# Editing a minibinder against a pterin pyrophosphokinase

A tyrosine sits on a strand of 2-amino-4-hydroxy-6-hydroxymethyldihydropteridine pyrophosphokinase from Weeksellaceae, with its backbone free to pair with a strand from another protein. This folate-pathway enzyme was the target for a 64-residue minibinder. Every structure and binding effect described here was computed, and none was measured.

Target sequence: MSQHEATLLLGSNLGDRKINIEVALRRIETEVGVIIEKTDLIITDPVEFDSNNFFCNIAVLIKTQYSPKKLLNLLKTIEREMGRAKDTLIAGGYQDRIIDIDIVLYNGLRFYCKDLEIPHQKHMYERDFSRRLLDALIKHKKQ

Starting binder: NELERHIRKFMELVNKIIKENEEEEKEEDELIFIERTFFVDGQEITLTRTFILFKDGSAKILAQ

The two are predicted to dock like this:
């Protein structure tokens, strides 16, 4: 049975951010694969003009049987269902995301399709918090 | 050997993507690019595939 390693980055900036991440991780373990390693949760401030818009982020390493395309679809389903379960909060005609789940790495592949690029360009090359999480994940794996 | 193992794992993944397309309903055709770079005895080797997954469940490997 083939197993693949994928690095995921999760974020939440709405509601109880820690609980949202914990729920998403449980669904990943139930429906997607096995979590091998995870970082500590961090708090990130994406911009200084809105103090109520901070994120909680975590990176995880999983093993999964699914290809990158199928993995994306499963993760998108988790995101959608978690948003639907908490979609009673519509204020001013805008919506924040209860959970974002991004595929950052998959086996060391480069992979492109319509809605997916691996490695994830922004998390890999443009975002300092993502780099910190990815570096932390590597240290945990080496233990 | 190690090279054959890398090739086998790469082709298994390509075939899995194609098989998953046969089993799912799609609204449009999709272009897939996949590449893996690895080292064997200090030599860098790159395996690549580009293919179209058609919504009817078939696939076509694009020639270079």
């Amino acid at each position: 049975m083939s197993q693949h390693e994928a690095t995921l980055l999760l974020g939440s900036n709405l509601g109880d951010r820690k609980i949202n991440i914990e729920v998403a991780l449980r669904r990943i373990e139930t429906e997607v694969g096995v979590i091998i390693e995870k970082t500590d949760l961090i708090i990130t401030d994406p911009v200084e003009f809105d103090s109520n818009n901070f994120f909680c982020n975590i990176a995880v390493l999983i093993k999964t049987q699914y290809s990158p395309k199928k993995l994306l679809n499963l993760l998108k389903t988790i995101e959608r269902e978690m948003g639907r379960a908490k979609d009673t909060l519509i204020a001013g005609g805008y919506q924040d995301r209860i959970i974002d789940i991004d595929i950052v790495l998959y086996n060391g592949l480069r992979f492109y399709c319509k809605d997916l690029e691996i490695p994830h360009q922004k998390h890999m090359y443009e975002r300092d918090f993502s780099r910190r999480l990815l570096d932390a994940l590597i240290k945990h794996k080496k233990q | 050997n190690e090279l054959e193992r890398h090739i086998r794992k790469f082709m298994e993944l390509v075939n899995k993507i194609i098989k998953e397309n046969e089993e799912e309903e799609k609204e449009e055709d999709e272009l897939i690019f996949i590449e893996r770079t690895f080292f064997v005895d200090g030599q860098e080797i790159t395996l690549t595939r580009t293919f179209i997954l058609f919504k009817d469940g078939s696939a076509k490997i694009l020639a270079q």

In the starting model, the binder's first strand ran alongside that tyrosine, Y112, and its neighbours L109 to C113. The binder's first helix lay across the target's Y66 and S67, while acidic binder residues met the target lysines K69, K70 and K114. Each candidate was compared with the reference, meaning the best design up to that point.

## E30D

E30D produced a large predicted gain and became the reference. On the binder's first strand, E30 had formed a salt bridge with the target's K69 and a hydrogen bond to the backbone of K114. Aspartate kept both and still rested against K114, but gave up close packing with K69 and C113. Being one carbon shorter, it may hold the same polar partners with less strain.

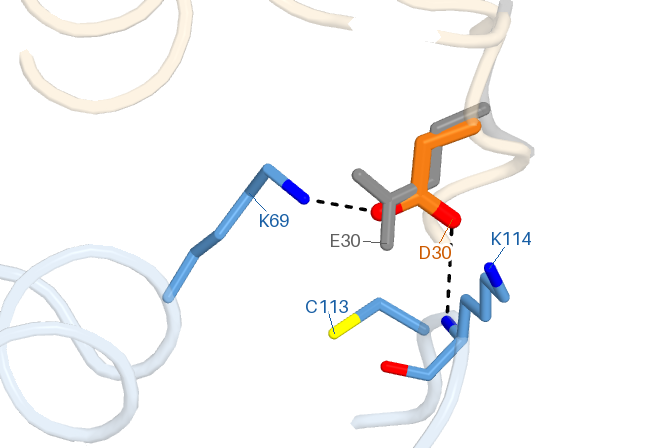
E30D beside the target's K69, C113 and K114, with the old side chain in gray, the new one in orange and target residues in blue. Throughout, dashed lines are the polar contacts of just the one model drawn; a bond that most other predictions lack is treated as absent in the text.

## E12R/K16L/E20K/E24Q

Predicted affinity decreased sharply with E12R/K16L/E20K/E24Q, and the model could no longer place the binder reliably. In the reference, helix residue E12 hydrogen-bonded to the target's S2, and K16 grazed Q65 to S67. E20 hydrogen-bonded to S67 and lay against K70, which also formed a salt bridge with the binder's loop residue E24. Removing these acids and putting a lysine near K70 plausibly turned attraction into repulsion, though no single edit can be blamed.

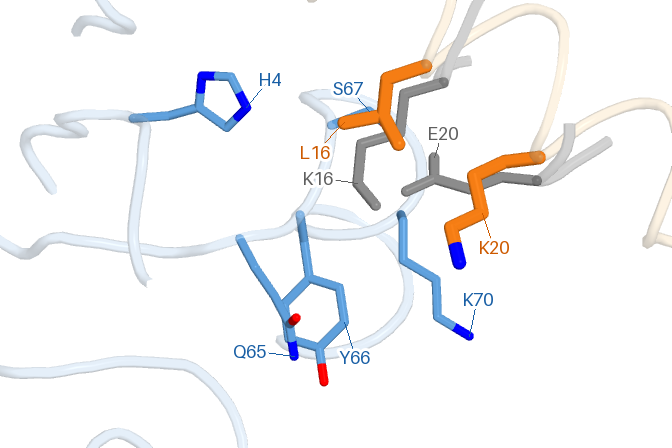
E20K and K16L with the target's H4, Q65, Y66, S67 and K70.

## D30Q

D30Q was expected to hurt binding badly. Glutamine only brushed the target's K69, losing aspartate's salt bridge and its hydrogen bond to the K114 backbone. The binder's L53, on the second strand, also lost touch with K69. Glutamine is about the size of the original glutamate, so the missing charge is a likely cause.

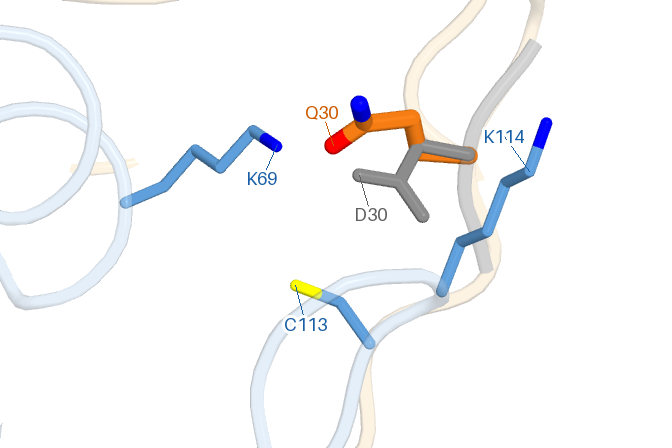
D30Q with the target's K69, C113 and K114.

## I17K

I17K brought a large predicted loss. The binder's I17 had rested against the target's S67 from the helix, whereas the lysine variant had no dependable bound arrangement to inspect. A positive charge may be hard to accommodate so near the target's K69 and K70.

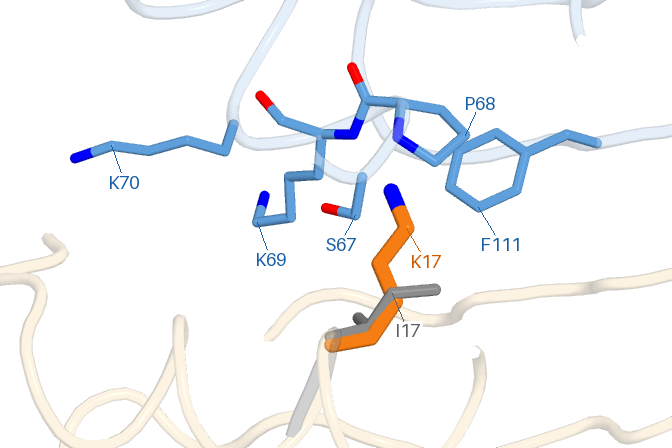
I17K, laid onto the earlier design's pose, with the target's S67, P68, K69, K70 and F111.

## D30M

D30M was predicted to diminish binding greatly. Methionine lay against the target's K69 and C113, but could not reproduce aspartate's salt bridge or its hydrogen bond to the K114 backbone. Elsewhere, the binder's I32 parted from C113, and L53 from K69. Nonpolar contact appears to be a poor substitute for the acid here.

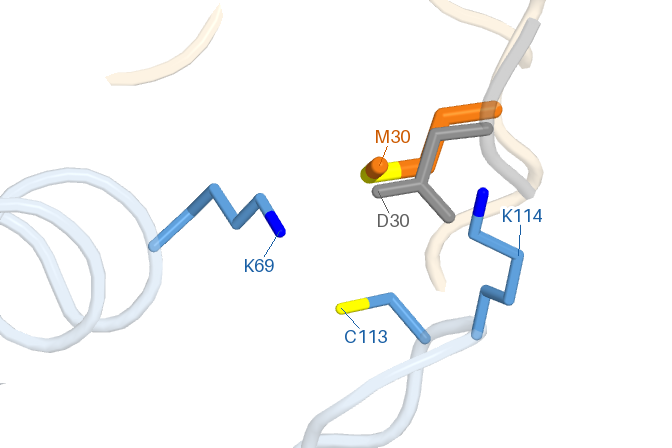
D30M with the target's K69, C113 and K114.

## I17V

I17V left predicted affinity about the same, so the reference kept isoleucine. Where I17 had pressed against the target's S67, the smaller valine only skimmed S67 and F111. Together with the lysine result, this suggests that staying nonpolar matters more at this helix position than a snug fit.

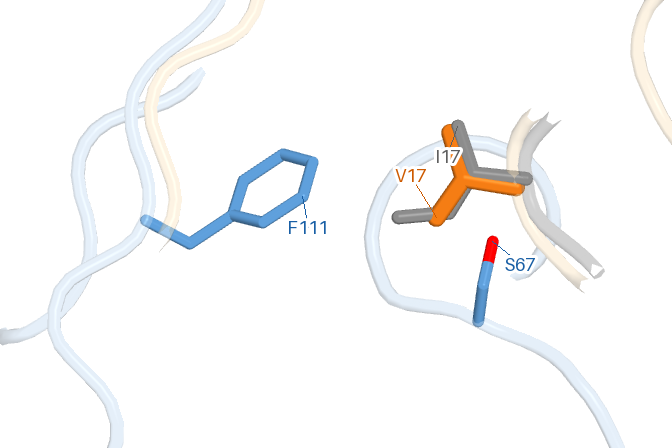
I17V with the target's S67 and F111.

## K16Q

Predicted affinity increased with K16Q, which joined E30D in the reference. The binder's K16 had made only glancing contact with the target's Q65, Y66 and S67. Glutamine formed hydrogen bonds to H4 and the backbone of Q65. Its amide can both donate and accept hydrogen bonds, which probably suits this polar patch better than lysine's long, charged side chain.

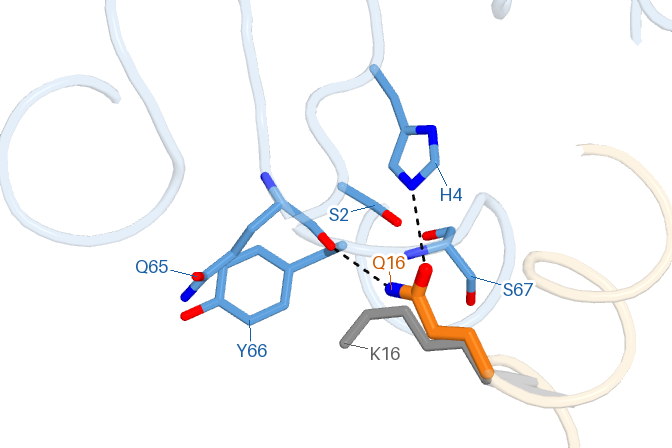
K16Q with the target's S2, H4, Q65, Y66 and S67.

## F33Y

F33Y made no appreciable difference to predicted binding and was not kept. Both residues paired with the target's Y112 through a backbone hydrogen bond and laid their rings against it. The added hydroxyl found no new target partner, consistent with the backbone and ring doing the work at this strand position.

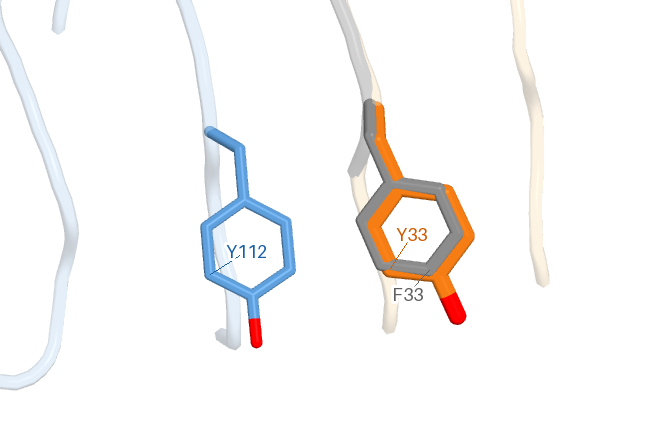
F33Y beside the target's Y112.

## D30Y

D30Y gave a predicted loss. Tyrosine hydrogen-bonded to the target's K69 and D115, and touched C113 and K114 as well. However, aspartate's salt bridge and its bond to the K114 backbone disappeared, as did the packing of the binder's F33 against Y112 and L53 against K69. The wider reach apparently did not make up for these losses.

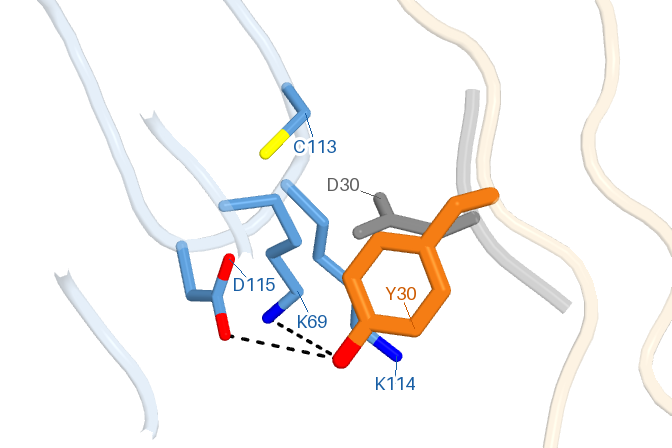
D30Y with the target's K69, C113, K114 and D115.

## M11Q/L31I/I32V/R36K

The combination M11Q/L31I/I32V/R36K was predicted to boost binding, and all four edits were carried forward. Binder position 11, in the helix, had no lasting target contact before or after, and position 31 still only grazed Y112 to K114. Further along the strand, V32 kept isoleucine's contact with the target's F111 but lost C113. K36 stayed against L109, as arginine had, and added a hydrogen bond to the N107 backbone. That bond could have contributed, but the edits were not tested separately.

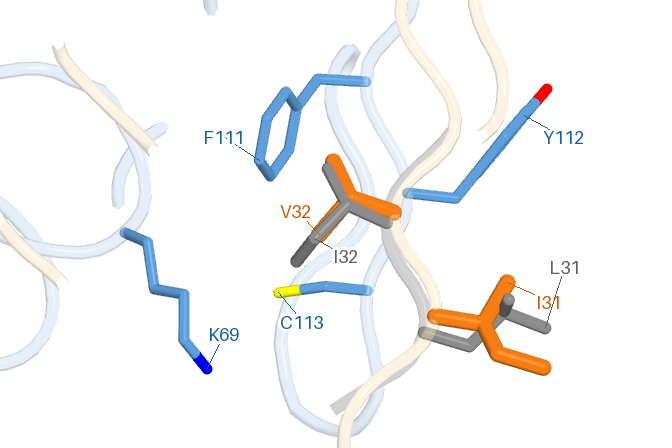
I32V and L31I with the target's K69, F111, Y112 and C113.

## E12T/D30A/E35S/K36R

A large predicted loss followed E12T/D30A/E35S/K36R. T12 gave up a faint contact with the target's S2, and A30 merely brushed K69, with no hold on K114. S35 kept the backbone pairing with R110 but lost glutamate's salt bridge and side-chain packing. The binder's E24 gained some contact with K70.

R36 made the same contacts as lysine, so the bond to N107 was not unique to K36. The lost salt bridges at 30 and 35 are the likeliest explanation, though their shares cannot be separated.

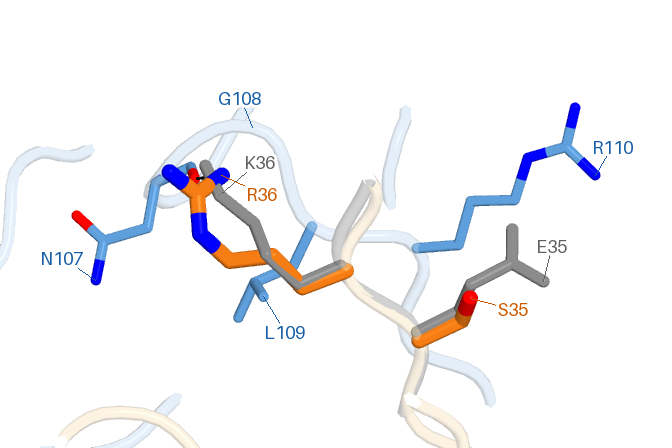
K36R and E35S with the target's N107, G108, L109 and R110.

## E28Y

Predicted affinity fell steeply with E28Y. From the loop before the binder's first strand, E28 had lain against the target's K114 and formed a salt bridge with it. Tyrosine made only slight contact with that lysine. Even from a loop, the charge pair seems to have been an important anchor.

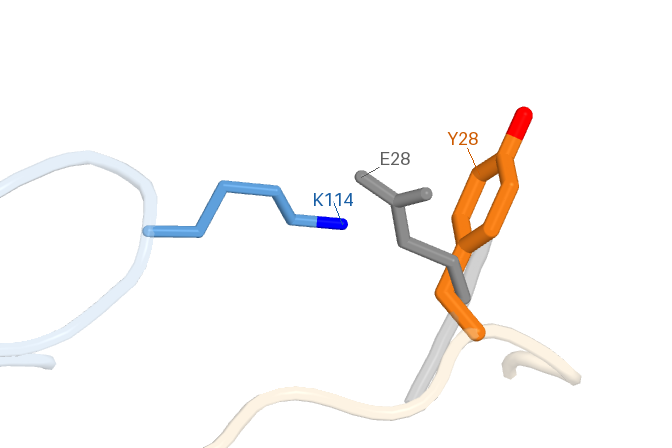
E28Y beside the target's K114.

## I34L

I34L was expected to hurt binding. Leucine touched the same target residues as isoleucine, L109 and F111, but the binder's I17 lost contact with S67 and D30 no longer nestled against K114. The local contacts do not explain the result. Isoleucine branches closer to the backbone and generally favors strands, so it may have held the binder in better alignment.

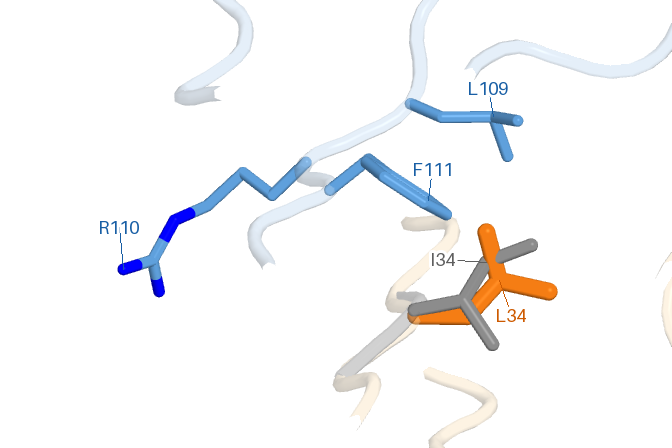
I34L with the target's L109, R110 and F111.

## D30Y in the later reference

D30Y, now made in the reference carrying M11Q/L31I/I32V/R36K, was predicted to diminish binding severely. Tyrosine leaned on the target's K69 and C113 without the hydrogen bonds it had found earlier. Aspartate's links to K69 and K114 were gone, and the binder's L53 again left K69. The missing hydrogen bonds may explain the larger penalty this time.

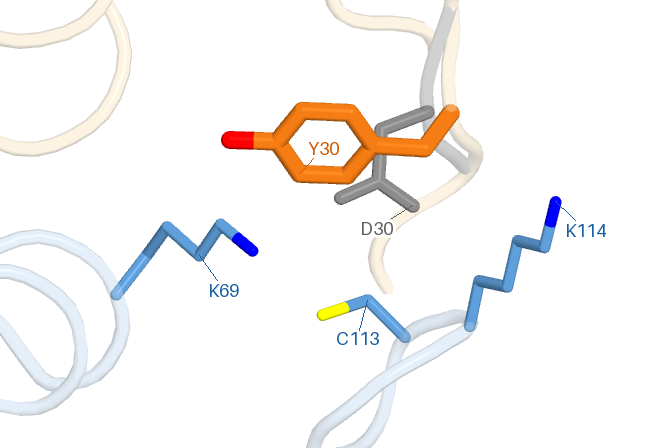
D30Y with the target's K69, C113 and K114.

## L13F

Predicted affinity was essentially unchanged by L13F, and leucine stayed. In the binder's helix, L13 touched the target's S67, while phenylalanine also reached H4, P68, Y106 and L109. The binder's D30 gained packing against K69, and Q16 lost its packing against S67. There was room for a ring, but the contacts do not show why the broader footprint brought no benefit.

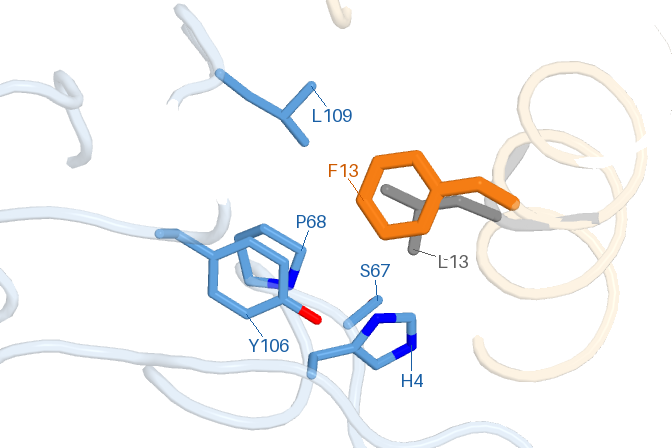
L13F with the target's H4, S67, P68, Y106 and L109.

## E35D

E35D resulted in a predicted loss. The shorter acid retained the backbone hydrogen bond, packing and salt bridge with the target's R110, so the contacts offer no clear cause. Aspartate may reach the arginine at a poorer angle, or sit less comfortably mid-strand. The same shortening had given a large predicted gain at position 30, a reminder that the preferred length depends on the position.

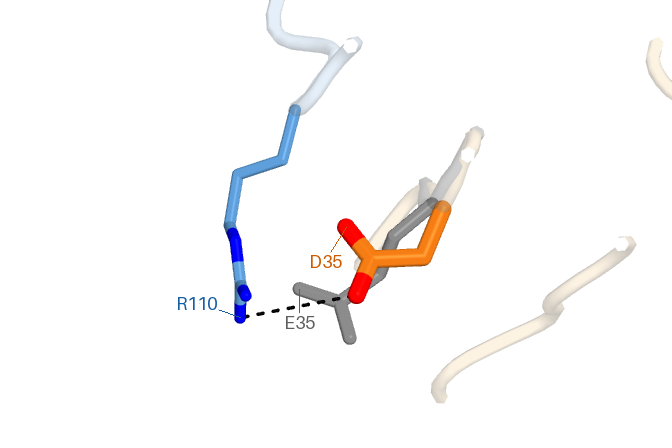
E35D beside the target's R110.

## The final design

The best design carried M11Q/K16Q/E30D/L31I/I32V/R36K. Its interface was modelled with confidence, and it showed a large predicted gain over the start.

Final binder: NELERHIRKFQELVNQIIKENEEEEKEEDDIVFIEKTFFVDGQEITLTRTFILFKDGSAKILAQ

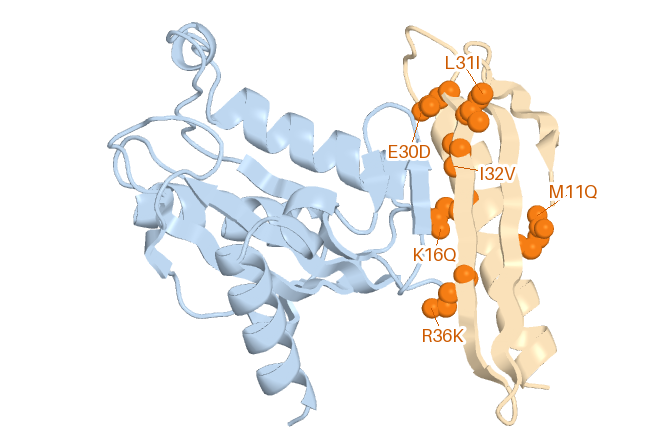
The whole final complex, with the target in pale blue, the binder in pale orange and side chains that differ from the start as orange spheres.

## What this target wants

The predictions favor a binder strand that pairs with the target's R110 and Y112 through the backbone, with acids meeting the surrounding positive charges. Binder position 30 did best as aspartate, linking K69 to the K114 backbone. Glutamate was preferred at 28, facing K114, and at 35, facing R110. Between the acids, the modelled strand suited valine at 32 against F111, either phenylalanine or tyrosine at 33 against Y112, and isoleucine at 34 against L109 and F111.

On the helix, the predictions favor glutamine at 16 for the target's H4 and Q65, and nonpolar residues at 13 and 17, with some freedom in size. The binder's E20 and E24 look worth keeping near K70, although they were only changed as part of a group.

The edits to avoid, on these predictions, are neutral residues at 28 or 30, lysine at 17, leucine at 34, aspartate at 35 and stripping the acids from the helix region. Touching more of the target did not by itself improve predicted binding.